The target was a DUF6318 domain-containing protein from Sanguibacter: MDNDDEAGAQAAAEYFMEVSGYAVRSQDLAEFTKLCDPESIYCSAVIEEVQADIAAGNVTVGGAKIFTTIAVDPPDEHPFYIVWGTLARTPFTVFDASGSIVDKLDGDDALDFAVAVQRQSDGQWVVRGAEAGVVQPS

The starting design was a 64-residue minibinder: MTIKEVIKEVFKRFKGLSDQSQIEIVLSIYFLSKEEKMSPEELKEIFLKNPERYKEFLKRRRRY

This is the structural model for those sequences.
Amino acid sequence: MDNDDEAGAQAAAEYFMEVSGYAVRSQDLAEFTKLCDPESIYCSAVIEEVQADIAAGNVTVGGAKIFTTIAVDPPDEHPFYIVWGTLARTPFTVFDASGSIVDKLDGDDALDFAVAVQRQSDGQWVVRGAEAGVVQPS
Amino acid sequence: MTIKEVIKEVFKRFKGLSDQSQIEIVLSIYFLSKEEKMSPEELKEIFLKNPERYKEFLKRRRRY
């Protein structure tokens, strides 16, 4: 299923956000980095967060990222789709190496979020960027 | 004037932007429009003067 279409872009964005949450919880970056443009600012920030937790001996419990798609814009002035939606995180707790709580989220409101994805010539989707606090323009 | 028209004008003026710069400019324009409530006219003035102004707004942009 290598179709360059809106359904594929939606699926890629949803999978990316699921994998992003998995990377934080598992501290396994292998799949996440495959999905990312190496110059993506969003991806670099996730990688840095995970690497910092590893270095500190921190562990995160919970915190799945749940992306719900509202709309998909096809390429126009640029060679990527924009998948518009909302993003929520499930409750999470971060423990340090001594077992002390160093961060916690009890609940959140879903916030507006967008993921920019592009299908490569080999049929794979890559995430070019992502940003909170953005909505599809009217 | 629309946000999409602003984006088109920026990319007409500045050829040779890297792919990543283009992505960040687009996302920054949408961010500033929504979160800072900037008008298309304000965004045009900012980004036609210097398209790399997106870097000034990166720390305001919430990473999630």

All structures and binding effects described here were computed, not measured, and remain predictions.

The first trial changed binder Gln20 to Asn and Phe31 to Met. Gln20 had rested on target Glu39, while Phe31 grazed target residues Glu131 through Val134. The pair was predicted to weaken binding. No reliable pose emerged, leaving the cause open.

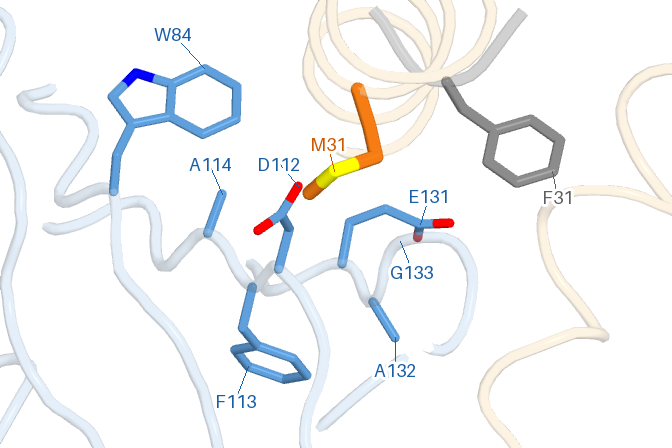
Phe31 to Met near target Trp84 and Glu131, with the old side chain gray, the new one orange and target residues blue. In every panel, a dashed line is a polar contact in that particular model; the discussion ignores those that don't recur across predictions.

Next came Ile23 to Gln and Arg63 to Lys, replacing residues that lay against target Phe80 and Arg128 and paired with target Glu49, respectively. This variant was predicted to bind more weakly and could not be placed with confidence. A polar amide may have suited that aromatic surface poorly.

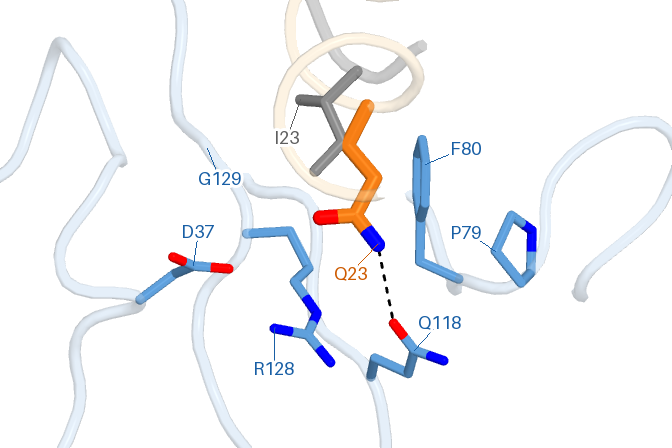
Ile23 to Gln beside target Phe80 and Arg128.

Tyr30 to Glu and Tyr64 to Glu followed. The first ring had touched target Trp84, Val134 and Pro137, the second a patch including target Leu87 and Leu111. Predicted binding weakened, with no dependable pose. Putting carboxylates against hydrophobic surfaces was probably costly.

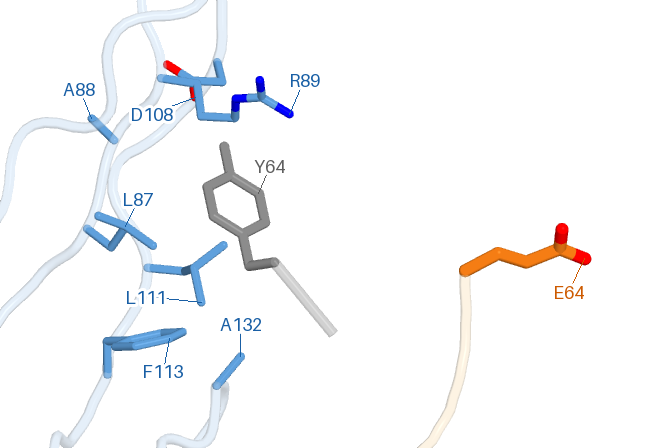
Tyr64 to Glu, overlaid on the earlier pose, near target Leu87, Arg89 and Leu111.

The fourth trial combined Tyr64 to Arg, at that same patch, with Lys4 to Gly, where lysine had formed a salt bridge with target Asp76. Weaker binding was predicted, and the placement was uncertain. Glycine could have loosened the binder's first helix, besides removing a charge.

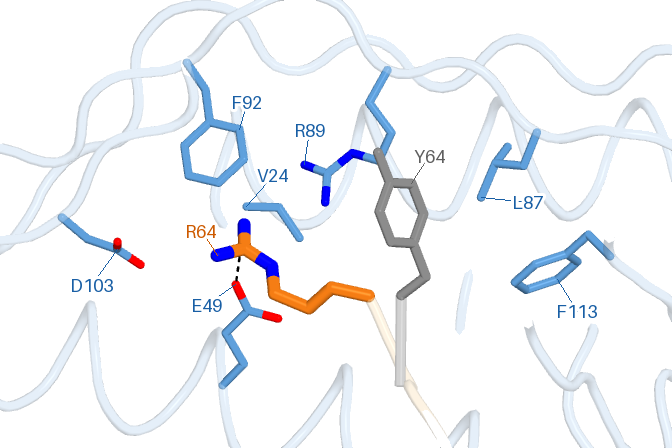
Tyr64 to Arg with target Leu87, Arg89 and Phe113.

Leu27 to Tyr came with Arg61 to Tyr. Leu27 had lain along the target strand from Gly129 to Glu131, whereas Arg61 had no lasting partner. These swaps were predicted to weaken binding. Without a trustworthy pose, a buried hydroxyl at binder position 27 was only a guess at the cause.

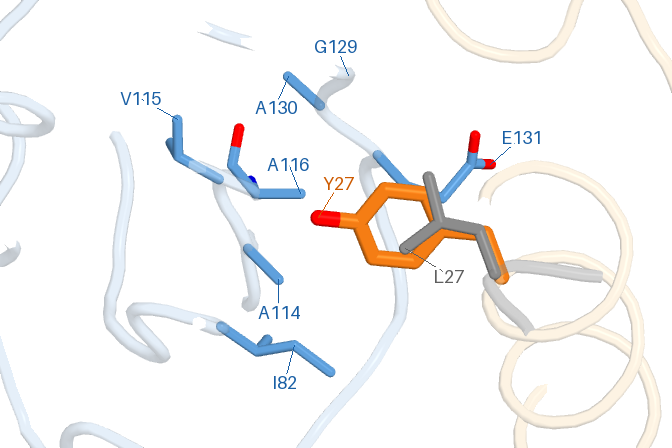
Leu27 to Tyr among target Ile82, Ala114 and Ala130.

Still working from the starting design, the sixth trial made Gln20 to Gly, beside target Glu39, and Ile23 to Ala, against target Phe80 and Arg128. The variant was predicted to bind more tightly and became the current lead. The binder shifted: Ala23 kept both partners, the Gly20 backbone hydrogen-bonded to target Asp37, and binder Glu24 gained hydrogen bonds to target Ser40 and Ile41. Smaller side chains probably let the second helix seat better, though neither swap was tested alone.

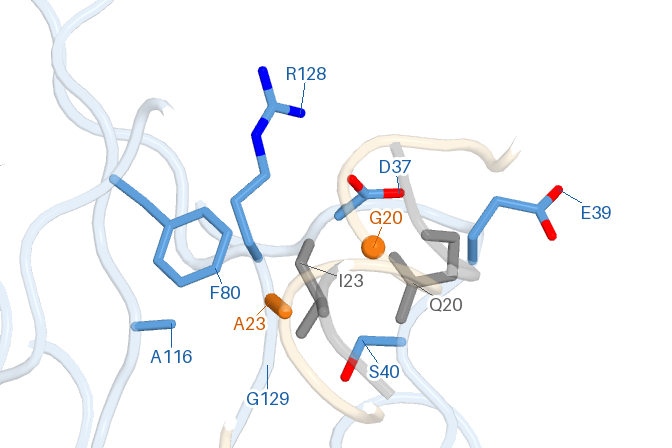
Ile23 to Ala and Gln20 to Gly facing target Asp37, Phe80 and Arg128.

On that background, Ala23 to Val was paired with Glu35 to Tyr. Ala23 had met target Phe80 and Arg128, and Glu35 had hydrogen-bonded to the backbone of target Val134. The prediction was for weaker binding. Valine kept alanine's partners, while tyrosine moved to target Trp84 and Asp112. Either the added bulk or the lost hydrogen bond could have been responsible.

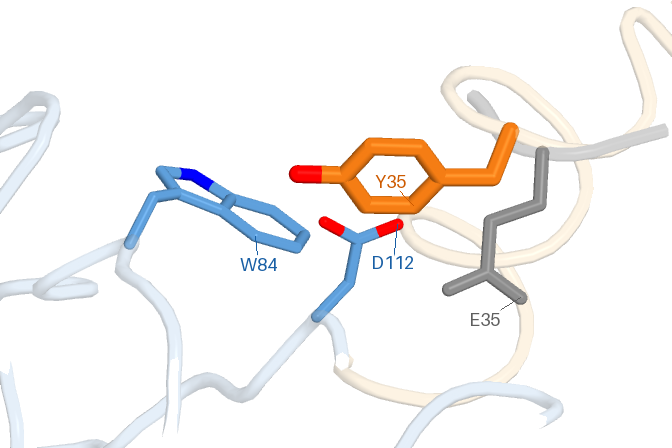
Glu35 to Tyr near target Trp84 and Asp112, with the old binder overlaid on the new pose.

The eighth trial made Ser18 to Gln and Lys55 to Leu, at positions touching target Glu39 and Ile41, respectively. Predicted binding hardly changed, so the current lead stayed. Both contacts faded, but binder Lys59 reached target Ile41, perhaps compensating.

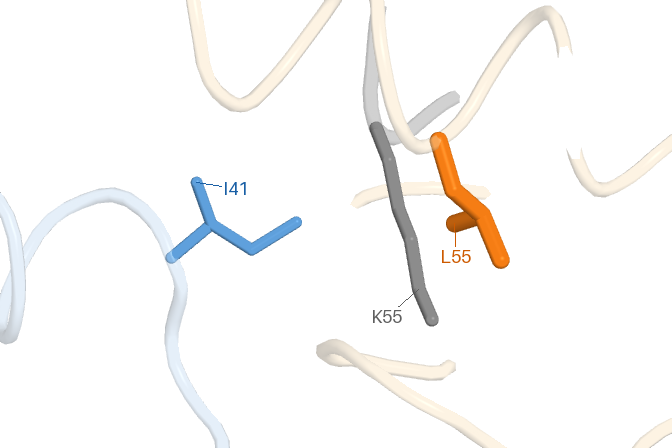
Lys55 to Leu beside target Ile41.

Ile7 to Ala and Lys8 to Arg altered two first-helix residues that leaned on target Glu77. Together they were predicted to weaken binding. Arginine made a salt bridge to that glutamate, but binder Ala7 and Lys4 lost hold of it, suggesting that the charge pair did not repay the lost packing.

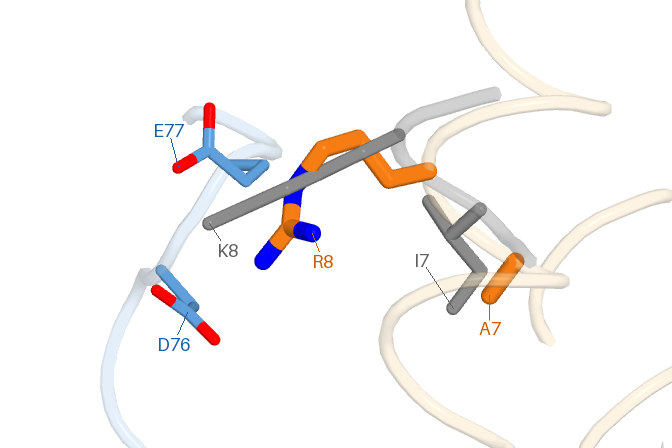
Lys8 to Arg and Ile7 to Ala near target Asp76 and Glu77.

Lys34 to Arg and Arg61 to Gln replaced residues then salt-bridged to target Asp112 and Glu131, respectively. Binding was predicted to stay about level, and neither swap was kept. Both bridges disappeared, possibly offset by binder Arg34 lying on target Trp84 and binder Gln61 hydrogen-bonding to the backbone of target Ala132.

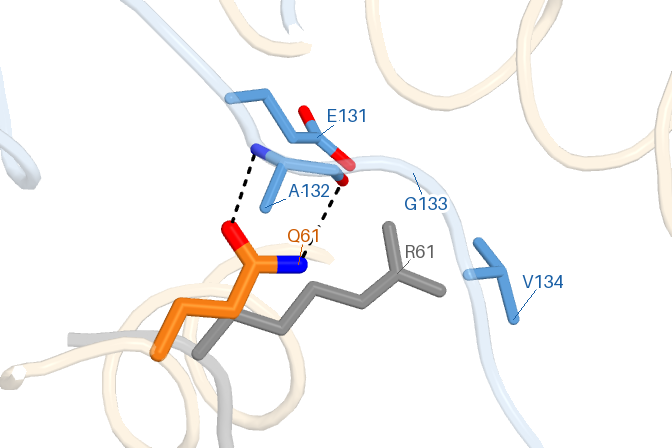
Arg61 to Gln beside target Glu131 and Ala132.

The eleventh trial made Lys4 to Arg and Leu27 to Phe. Lys4 had engaged target Asp76 and Glu77, while Leu27 sat on target Ile82, Ala114, Ala130 and Glu131. This design was predicted to bind far more tightly and became the current lead. In a shifted pose, the ring kept leucine's partners and added target Val115, Ala116 and Gly129, while arginine paired with target Asp73 and touched target Pro137. Strands rich in alanine and glycine plausibly left room for a flat ring, although the two swaps shared the credit.

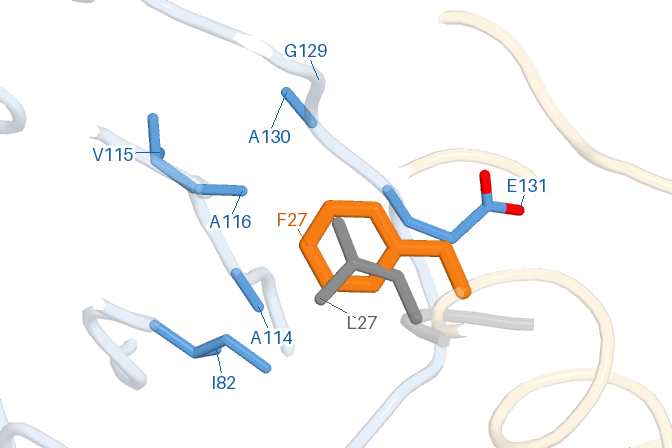
Leu27 to Phe against target Ile82, Ala114, Ala116 and Gly129.

From there came Lys8 to Tyr and Arg61 to Asn, at positions salt-bridged to target Asp76 and Glu131, respectively. Predicted binding weakened. Tyrosine only brushed target Glu77 and asparagine found no stable partner, so two charge pairs apparently went without adequate replacement.

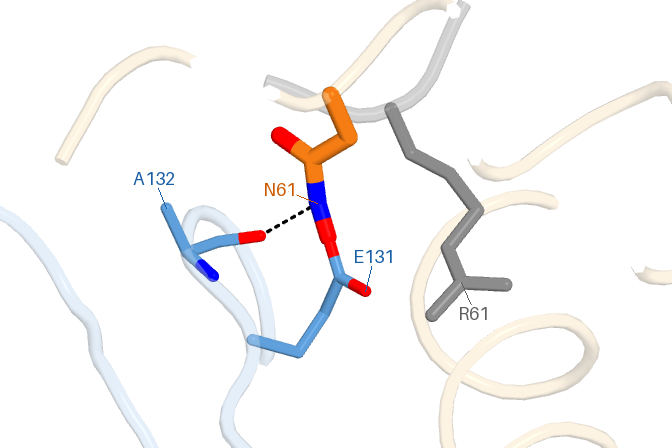
Arg61 to Asn near target Glu131 and Ala132.

Leu58 to Phe was tried with Tyr64 to Val. Leu58 had touched target Ile41, and Tyr64 had covered target Leu87, Arg89 and Leu111, with a backbone hydrogen bond to target Tyr42. The prediction was essentially unchanged, and the current lead stood. Phenylalanine kept target Ile41 and valine held only target Leu111, suggesting that a modest hydrophobic contact might suffice at the binder's terminus.

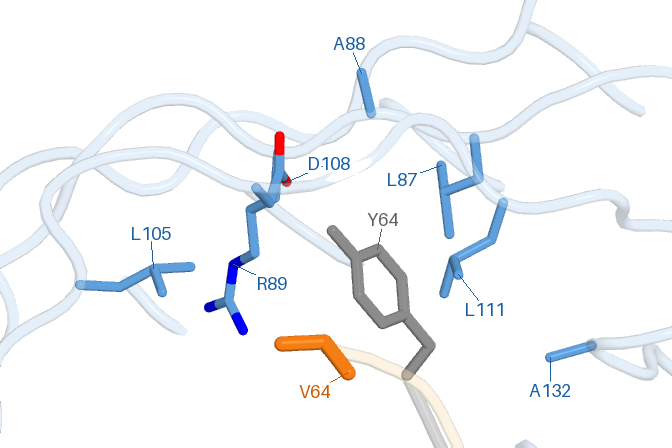
Tyr64 to Val with target Leu87, Arg89 and Leu111.

The fourteenth trial made Phe27 to Pro and Glu35 to Asp. The ring had spanned the target's strands, while the glutamate by now only skimmed target Gly133. The variant was predicted to bind far more weakly. The pose moved, leaving proline on target Trp84, Ala114 and Glu131, and aspartate near target Asp112. Lost packing, a proline-strained helix and charge repulsion could all have contributed.

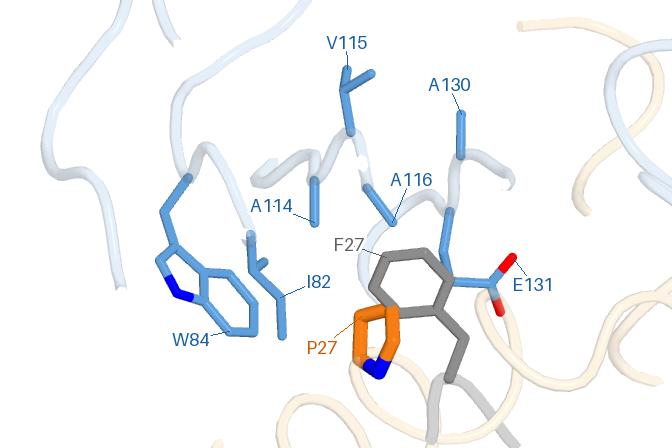
Phe27 to Pro among target Trp84, Ala114 and Glu131.

Ser18 to His and Ala23 to Leu followed. Serine had hydrogen-bonded to target Glu39, and alanine had nestled against target Phe80 and Arg128. These swaps were predicted to weaken binding greatly. Both new residues kept those partners, but binder Asp19 lost its packing against target Pro79 and Arg128 and its hydrogen bond to target Gln118, gaining a backbone bond to that arginine. Leucine was probably too bulky, disturbing its neighbor.

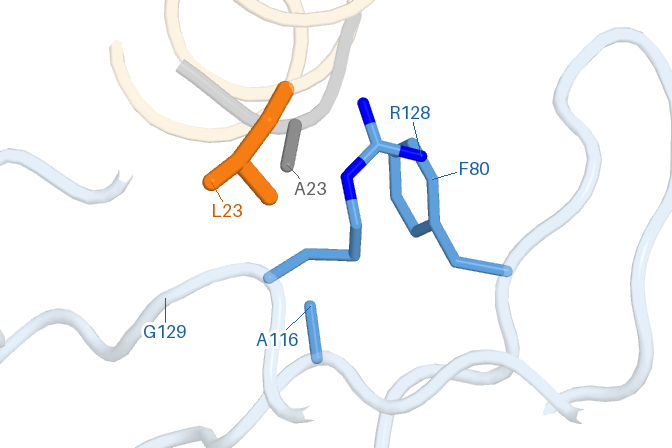
Ala23 to Leu against target Phe80 and Arg128.

At the binder's tail, Arg62 to Lys accompanied Tyr64 to Gln. Arg62 had made only glancing contacts, while Tyr64 occupied the patch around target Leu111. Binding was predicted to weaken. Neither replacement held on to the target, consistent with that patch preferring a hydrophobic partner.

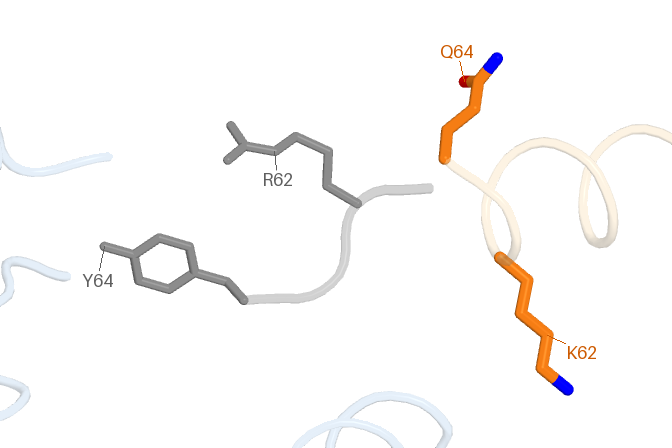
Tyr64 to Gln and Arg62 to Lys, with the old binder overlaid on the new pose and no target residue close enough to draw.

The seventeenth trial made Phe31 to Tyr, at the fringe of target Glu131, Ala132 and Val134, and Leu58 to Met, on target Ile41. Predicted binding held roughly steady, and neither swap was carried forward. Tyrosine remained peripheral and methionine kept leucine's partner, as might be expected of conservative changes.

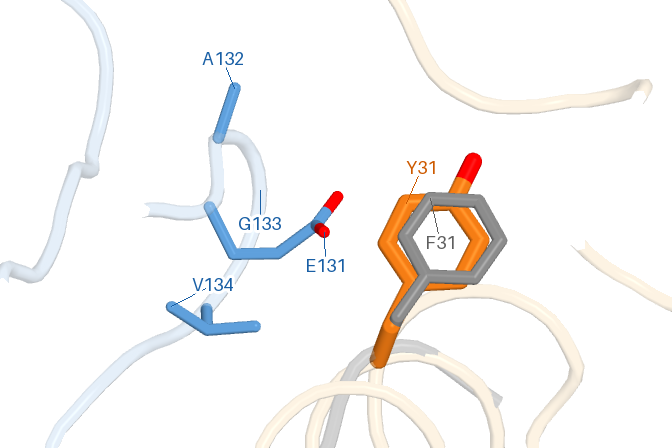
Phe31 to Tyr alongside target Glu131 through Val134.

Phe31 to Ile, at the same fringe, came with Arg61 to Val, where arginine had paired with target Glu131. The design was predicted to bind more weakly. Isoleucine settled against target Glu131 and Val134, while valine lost contact. Binder Arg62 took over the salt bridge, so the contacts did not readily explain the decline.

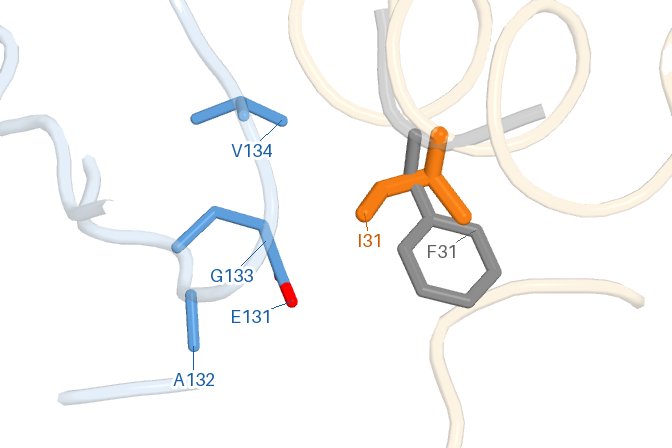
Phe31 to Ile near target Glu131 and Val134.

The nineteenth trial made Gly20 to Tyr and Tyr30 to Met. The glycine backbone had bonded to target Asp37, and Tyr30 had lain on target Trp84, Val134 and Pro137. Weaker binding was predicted. Methionine kept all three partners, but the new tyrosine spread over target Glu39 through Ile41, where binder Ser18 and Glu24 lost hydrogen bonds. It may have crowded them out.

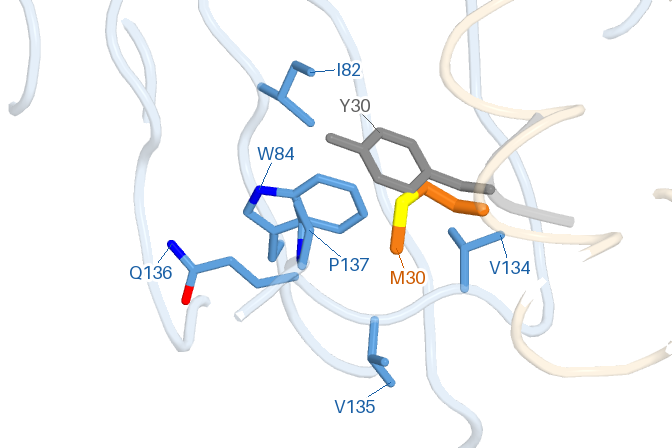
Tyr30 to Met among target Trp84, Val134 and Pro137.

The best design came from the eleventh trial and was predicted to bind far more tightly than the start. It carried Lys4 to Arg, Gln20 to Gly, Ile23 to Ala and Leu27 to Phe: MTIREVIKEVFKRFKGLSDGSQAEIVFSIYFLSKEEKMSPEELKEIFLKNPERYKEFLKRRRRY

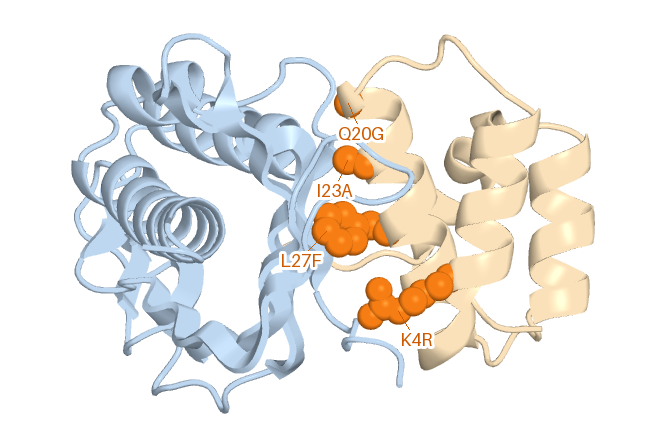
The final complex, with the target pale blue, the binder pale orange and side chains that differ from the start as orange spheres.

Because the swaps came in pairs, the preference at any single position remained an inference. The predictions favored a closely seated second helix, with Gly20 by target Asp37, a small Ala23 against target Phe80 and Arg128, and a nonpolar aromatic Phe27 across the target strands bearing Ala114 and Ala130. Binder Tyr30 extended that packing to target Trp84 and Pro137, while binder Ser18, Asp19 and Glu24 supplied hydrogen bonds.

Around this core, the predictions favored basic residues at binder positions 4 and 8, facing target Asp73, Asp76 and Glu77. They also favored a long polar side chain, arginine or glutamine, at binder position 61 near target Glu131, and hydrophobic contact from binder position 64 to target Leu111. Binder position 58 tolerated several hydrophobic residues. The changes to avoid in the binder were added bulk at 20 or 23, proline or tyrosine at 27, and charged or amide side chains against the target's hydrophobic patches.